Q: The target is a KTSC domain-containing protein from Sphingosinithalassobacter: MGRLKMPLSLSDIRNVTFYKRIDPQAELLCCEVEMRGRRYFFHERSQIWSRLIRQLETLPGFRRDWRALLAKARGAGRRMVAFERSA

The starting nanobody, numbered sequentially like the target, is: QVQLVESGGGLAKPGGSLRLSCVATGTIISRYSSGWYRQAPGKDRELVAEIMPQGIKIYADSVKGRFTISRDDAKNAVYLQMSDLKSEDTAVYYCNIALILMGDAFGDDYNYWGQGTRVTVSS

Folding the sequences together gives this model.
């Protein structure tokens, strides 16, 4: 039926960025995860959202205050890099 | 087919201990994030403890220091050691395993639940 999907692998994550997508009528909290050279997109209304965030927050150096930092962000493309793997 | 079988629930006195077990068949449990949720009457189901494939453990604040999660890969099982039990720990406890899938859409998962085991803490 469909293509096999790759499981989430924390050791392969290179970047986690939060942002808000603006529909004409509502904000939607979103997360972009870079893993193995590809970018994957998630939003807060997904069934997996809470589990995803809980697992991502275990990454060493992950900014656990990301919600507060994102709330203070201004300008176009309100974005907050919560995790970035060096090298 | 994946099946999760919980055991170890029952009646305990405050301050007592219980050990919950969850044995998986039809899959290899170590590929999943595994754990325990609980639901008291009239309340929402809540996370109690989770152990990730690489061994990282996550606990709800209400149980830290009292409960310990572990996984035995040889027995294909996950355990919850419950100590210093309190009346507010009274609930049905559910075993859960889940694996988040990366894809072109907004995420998906494999997600399996046991039928639950009742824990009652009363004097």

A: Every structure and outcome here is computed, so the comparisons reflect predicted interface scores rather than measured affinities.

Q: What happens with E50V and I58V in the binder's CDR2?

A: Glu50 forms a salt bridge with target Arg54 and a hydrogen bond with Gln55, while Ile58 rests against target Arg54 and Thr58. The mutant scores far below the starting design and has no reliable docking position. Losing the charge pair is a plausible cause, but the two substitutions cannot be separated.

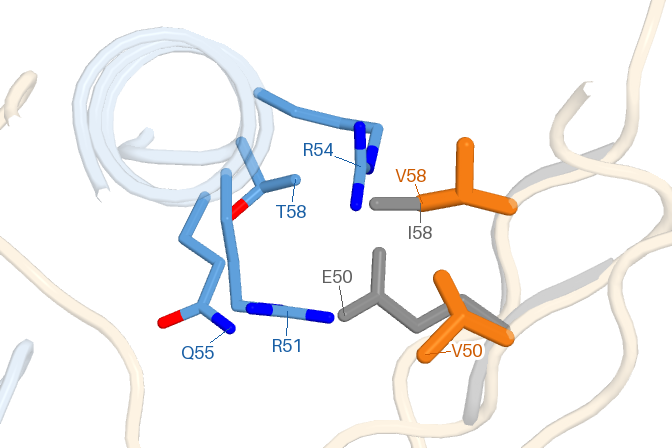
E50V and I58V are laid onto the earlier pose near target Arg51, Arg54, Gln55 and Thr58, with old side chains gray, new ones orange and target residues blue. Dashes in these pictures mark polar contacts in a single prediction; the text goes by what most predictions agree on, which may be fewer bonds.

Q: How about S33T with G103F?

A: Ser33 in CDR1 hydrogen-bonds to target Gln55, and Gly103 in CDR3 grazes target Lys5 and Tyr40. This pair comes out behind the start in the prediction. Thr33 keeps the bond and Phe103 leans on Lys5, but binder Glu50 loses its bond to Gln55. Added bulk at either site may disturb the fit.

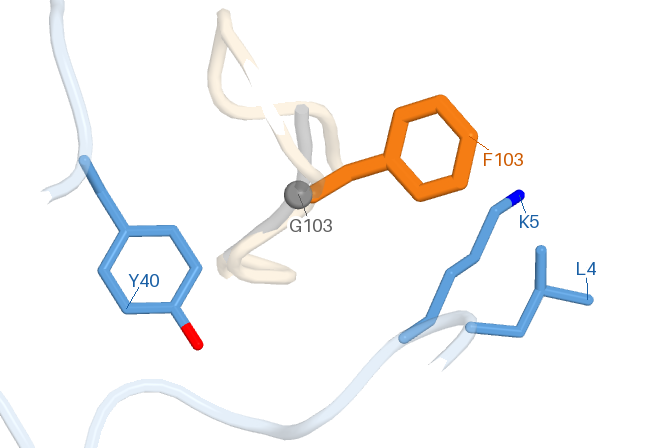
G103F is shown with target Leu4, Lys5 and Tyr40.

Q: And G103Y with N111V?

A: Like Gly103, Asn111 in CDR3 makes only glancing contact, in its case with target Arg51. The mutant is inferior to the start by the score. Tyr103 meets target Arg3 and Lys5, and Val111 meets target Gln47, but binder Ser33 and Glu50 both lose their bonds to Gln55. The added packing perhaps fails to repay those losses.

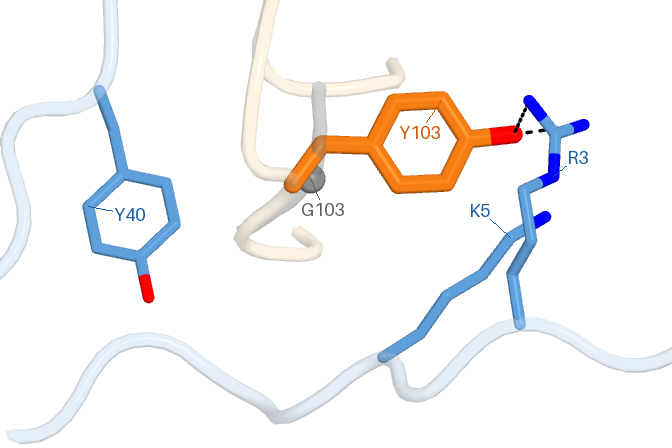
G103Y appears beside target Arg3, Lys5 and Tyr40.

Q: What do S33G and I58Q do together?

A: They replace the hydroxyl that bonds to target Gln55 and the hydrophobic side chain lying on Arg54 and Thr58. Relative to the start, they are expected to hurt badly. No convincing complex emerges, possibly because two supports on the same target helix are weakened at once.

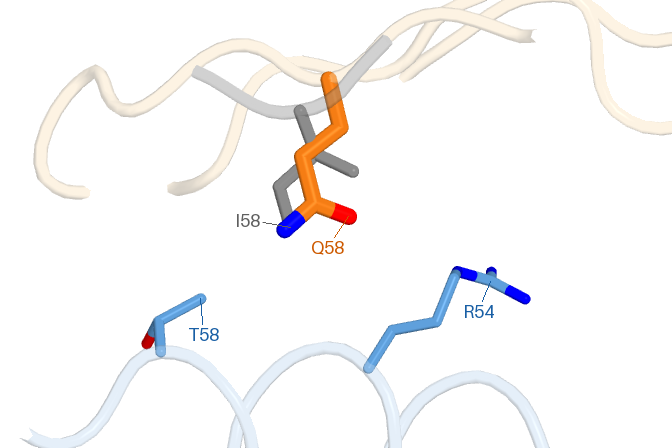
I58Q is drawn with target Arg54 and Thr58.

Q: What about L99V and G103P in CDR3?

A: Leu99 lies against target Pro7, while Gly103 sits lightly by target Lys5 and Tyr40. The mutant falls far behind the start in the prediction, with no dependable pose. Proline may forbid a loop shape that glycine allows, though every substitution of Gly103 has a partner that could be responsible.

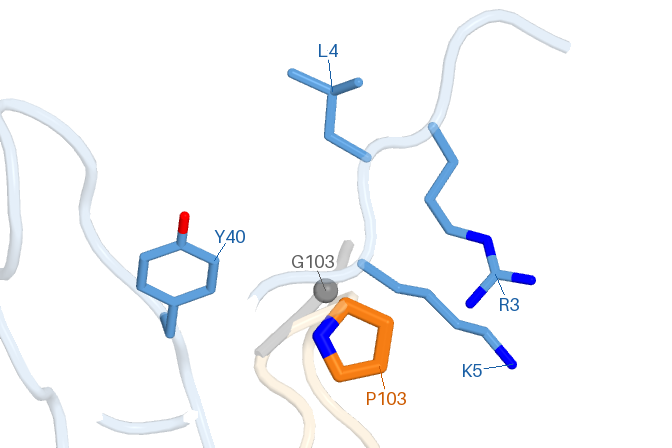
G103P is shown among target Arg3, Leu4, Lys5 and Tyr40.

Q: How does N111Y fare alone?

A: Asn111 only brushes target Arg51. The mutant scores below the start, and Tyr111 finds no consistent partner on the target. With so little contact at stake, the interface offers no clear explanation.

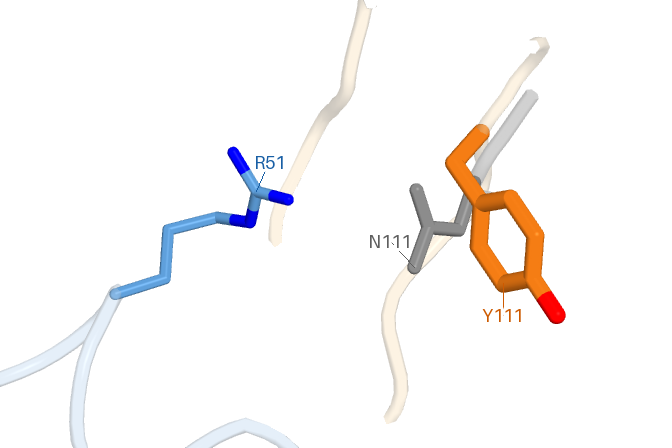
N111Y appears with target Arg51.

Q: And D109E?

A: Asp109 in CDR3 touches target Ile48 and forms a salt bridge with Arg51. The mutant scores above the start and becomes the best design so far, so D109E is carried forward. Glu109 has the same partners. Its extra methylene may let the charge reach Arg51 more comfortably, although the contacts alone do not show that.

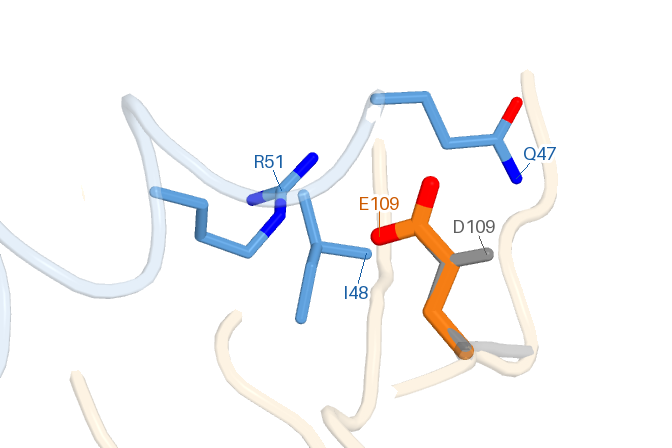
D109E is drawn beside target Gln47, Ile48 and Arg51.

Q: What does N96G do on that background?

A: Asn96, at the base of CDR3, hydrogen-bonds to target Arg51. The mutant is far inferior by the score to the best design so far and cannot be placed with confidence. Glycine has no side chain to hold the arginine, and it may also loosen the loop.

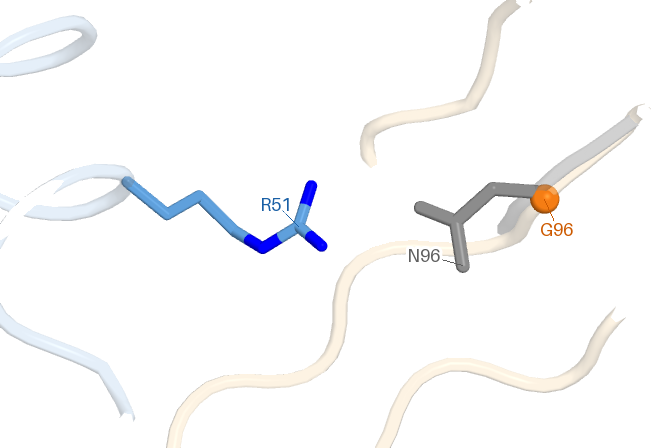
N96G is overlaid on the earlier pose next to target Arg51.

Q: What about I100L with M102W?

A: In CDR3, Ile100 pairs its backbone with target Leu8 and nestles against Leu8, Arg51 and Leu52. Met102 pairs its backbone with target Met6 and contacts Met6, Leu8, Val33, Met35, Tyr40 and Phe42. The mutant scores far below the best design so far. Both backbone bonds survive and Leu100 adds target Ile48, but Trp102 misses Val33. A rigid ring may fit this hydrophobic pocket poorly, though Leu100 could share the blame.

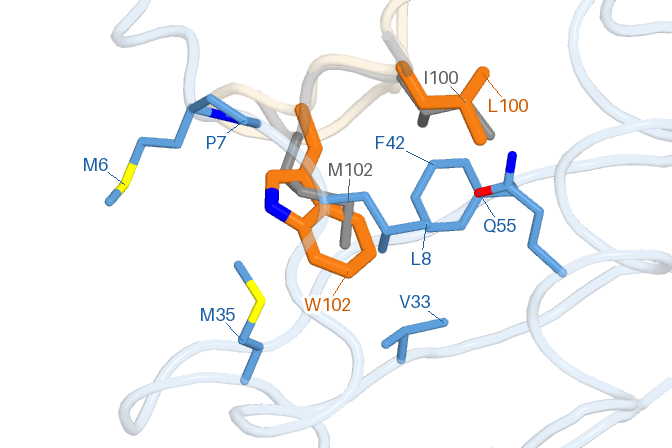
I100L and M102W are shown with target Met6, Pro7, Leu8, Val33, Met35, Phe42 and Gln55.

Q: How do A98Y and F106V turn out?

A: Both are in CDR3, where Ala98 touches target Arg51 and Phe106 lies on target Phe41 and His43. The pair comes out ahead in the prediction and joins D109E in the best design so far. Tyr98 keeps the Arg51 contact and hydrogen-bonds to target Gln55, while the Val106 backbone bonds to target Ser46. Binder Tyr37 and Asn111 gain bonds to Arg51, although binder Glu50 loses links to Arg51 and Gln55. The new hydrogen bonds may explain the gain, but neither substitution earns the credit alone.

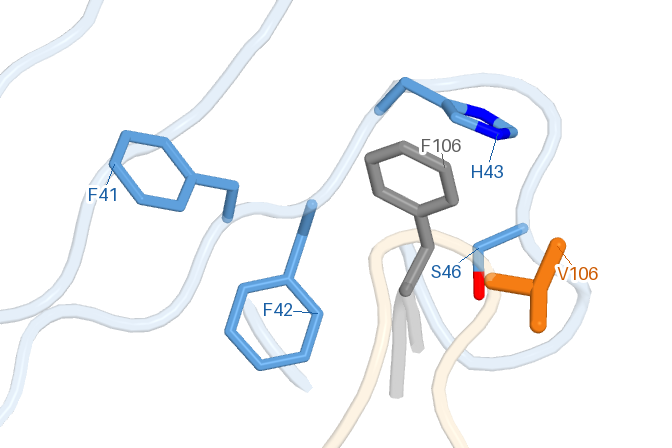
F106V appears near target Phe41, Phe42, His43 and Ser46.

Q: What follows from Y98M?

A: Tyr98 lies along target Arg51 and bonds to Gln55. Replacing it in the best design so far is expected to hurt greatly. Met98 touches target Ile48 and Arg51 but lacks the Gln55 bond. Backbone bonds from binder Ala105 to target Phe41 and from binder Val106 to target Ser46 also vanish, suggesting that tyrosine helps seat the loop.

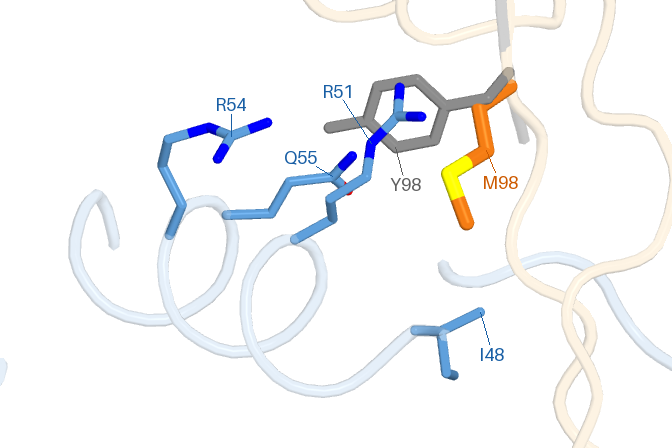
Y98M is drawn with target Ile48, Arg51, Arg54 and Gln55.

Q: And Y98F combined with M102Y?

A: Tyr98 offers its hydroxyl to target Gln55, and Met102 fills the hydrophobic pocket. The mutant scores below the best design so far. Phe98 touches Arg51 and Gln55 without a hydrogen bond. Tyr102 gains a bond to target Arg36 but gives up Val33 and Phe42. Either the missing hydroxyl or the poorer pocket filling could account for this.

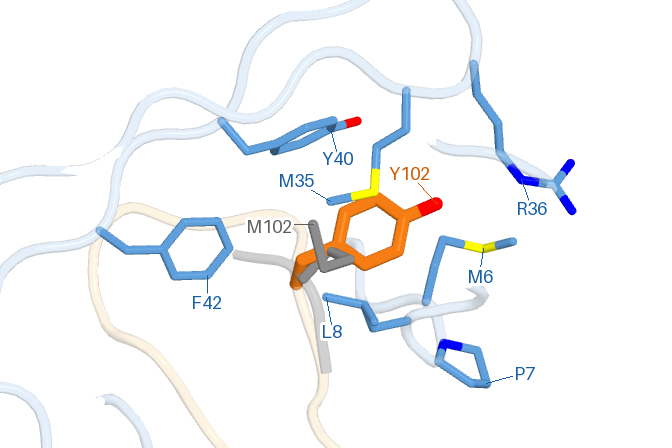
M102Y is shown among target Met6, Pro7, Leu8, Met35, Arg36, Tyr40 and Phe42.

Q: What does I100Y do?

A: Ile100 sits between target Leu8, Arg51 and Leu52, its backbone bonded to Leu8. The prediction puts this mutant far behind the best design so far and yields no trustworthy pose. Tyrosine is probably too large for that space.

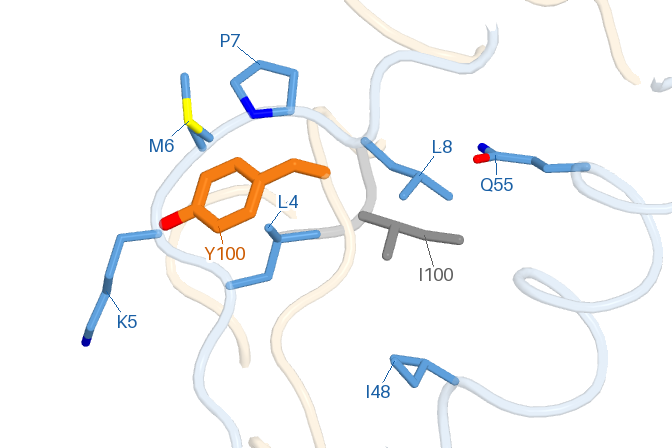
I100Y appears with target Leu4, Lys5, Met6, Pro7, Leu8, Ile48 and Gln55.

Q: How about L101D, next door?

A: Leu101 rests on target Lys5 and Pro7. By the score, the mutant is inferior to the best design so far. Asp101 trades that packing for a bond to the backbone of target Met6, and binder Asp108 loses its salt bridge with Lys5. Nonpolar contact seems more useful here than the new bond.

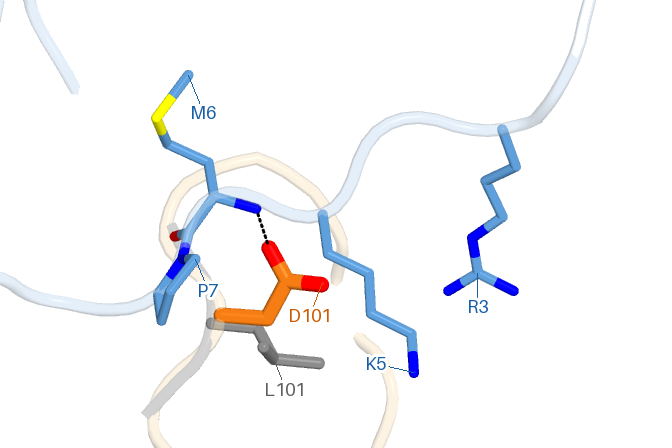
L101D is drawn beside target Arg3, Lys5, Met6 and Pro7.

Q: What about L101S with M102L?

A: Leu101 covers target Lys5 and Pro7, while Met102 reaches target Val33 and Phe42 in the pocket. This mutant scores far below the best design so far. Ser101 retains only Lys5, and Leu102 keeps its backbone bond but misses Val33 and Phe42. Shorter side chains likely pack less fully, though each one's share is unknown.

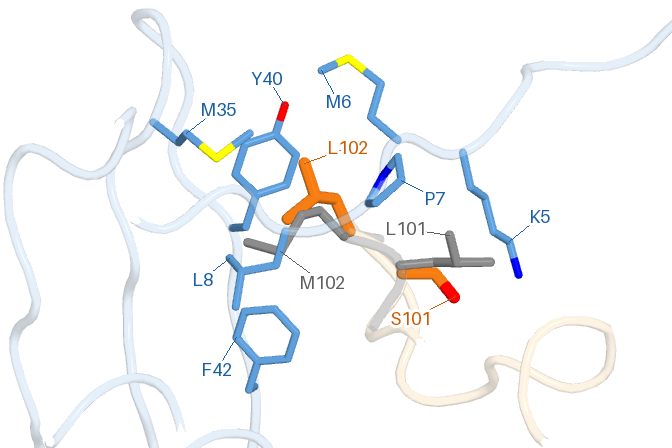
L101S and M102L are shown with target Lys5, Met6, Pro7, Leu8, Met35, Tyr40 and Phe42.

Q: And M102D by itself?

A: Met102 supplies both pocket contacts and a backbone bond to target Met6. Against the best design so far, the substitution is expected to hurt severely. Asp102 touches only target Tyr40, and the backbone bond is gone. Burying a short, charged side chain among hydrophobic residues is probably too costly.

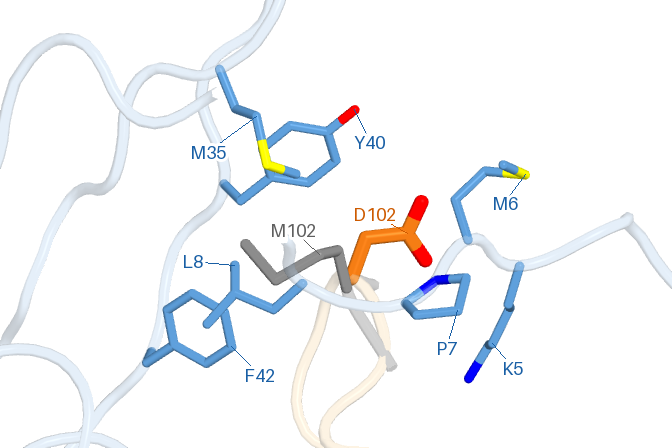
M102D appears among target Lys5, Met6, Pro7, Leu8, Met35, Tyr40 and Phe42.

Q: What happens with L101W?

A: Leu101 again starts against target Lys5 and Pro7. The mutant comes out behind the best design so far in the prediction. Trp101 keeps both contacts and adds target Met6, but binder Leu99 leaves Pro7, and the backbone bonds to target Phe41 and Ser46 disappear. Those bonds also go in the aspartate and serine mutants, so leucine's particular shape may help position the loop.

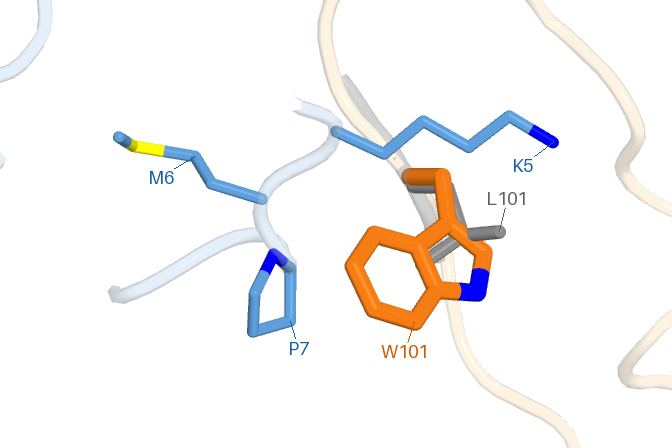
L101W is drawn with target Lys5, Met6 and Pro7.

Q: Which design is best overall?

A: The one carrying A98Y, F106V and D109E scores far above the start, with moderate confidence in its predicted interface. Its sequence is: QVQLVESGGGLAKPGGSLRLSCVATGTIISRYSSGWYRQAPGKDRELVAEIMPQGIKIYADSVKGRFTISRDDAKNAVYLQMSDLKSEDTAVYYCNIYLILMGDAVGDEYNYWGQGTRVTVSS

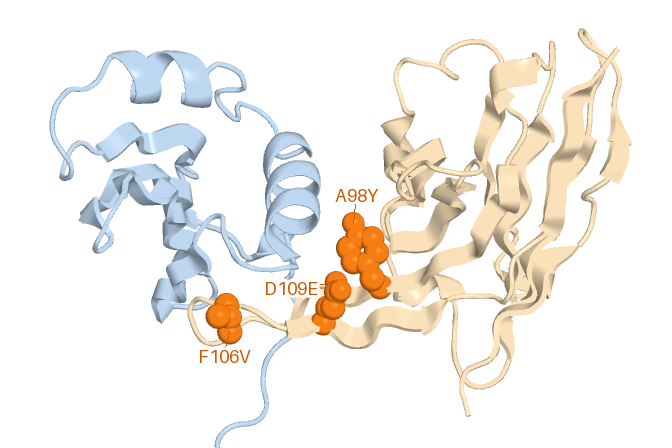
The whole complex shows the target in pale blue and the binder in pale orange, with side chains that differ from the start as orange spheres.

Q: What does this target want from a binder?

A: The predictions favor a CDR3 that pairs its backbone with target Met6 and Leu8 and presents well-fitted hydrophobic side chains: compact Ile100, medium-sized Leu101 and long, flexible Met102 reaching target Val33 and Phe42.

Along the target helix, they favor polar partners: binder Asn96 and the longer acid Glu109 for Arg51, and the ring and hydroxyl of binder Tyr98 for Arg51 and Gln55. Keeping binder Glu50 opposite Arg54, along with binder Ser33, Ile58, Gly103 and Val106, also looks sensible, though that evidence comes from paired substitutions.

They disfavor large aromatics or aspartate in the hydrophobic stretch from binder Ile100 to Met102, and stripping the hydrogen-bonding groups from Asn96 or Tyr98. Extra contacts are not expected to help in themselves, since several mutants gain them and still score lower.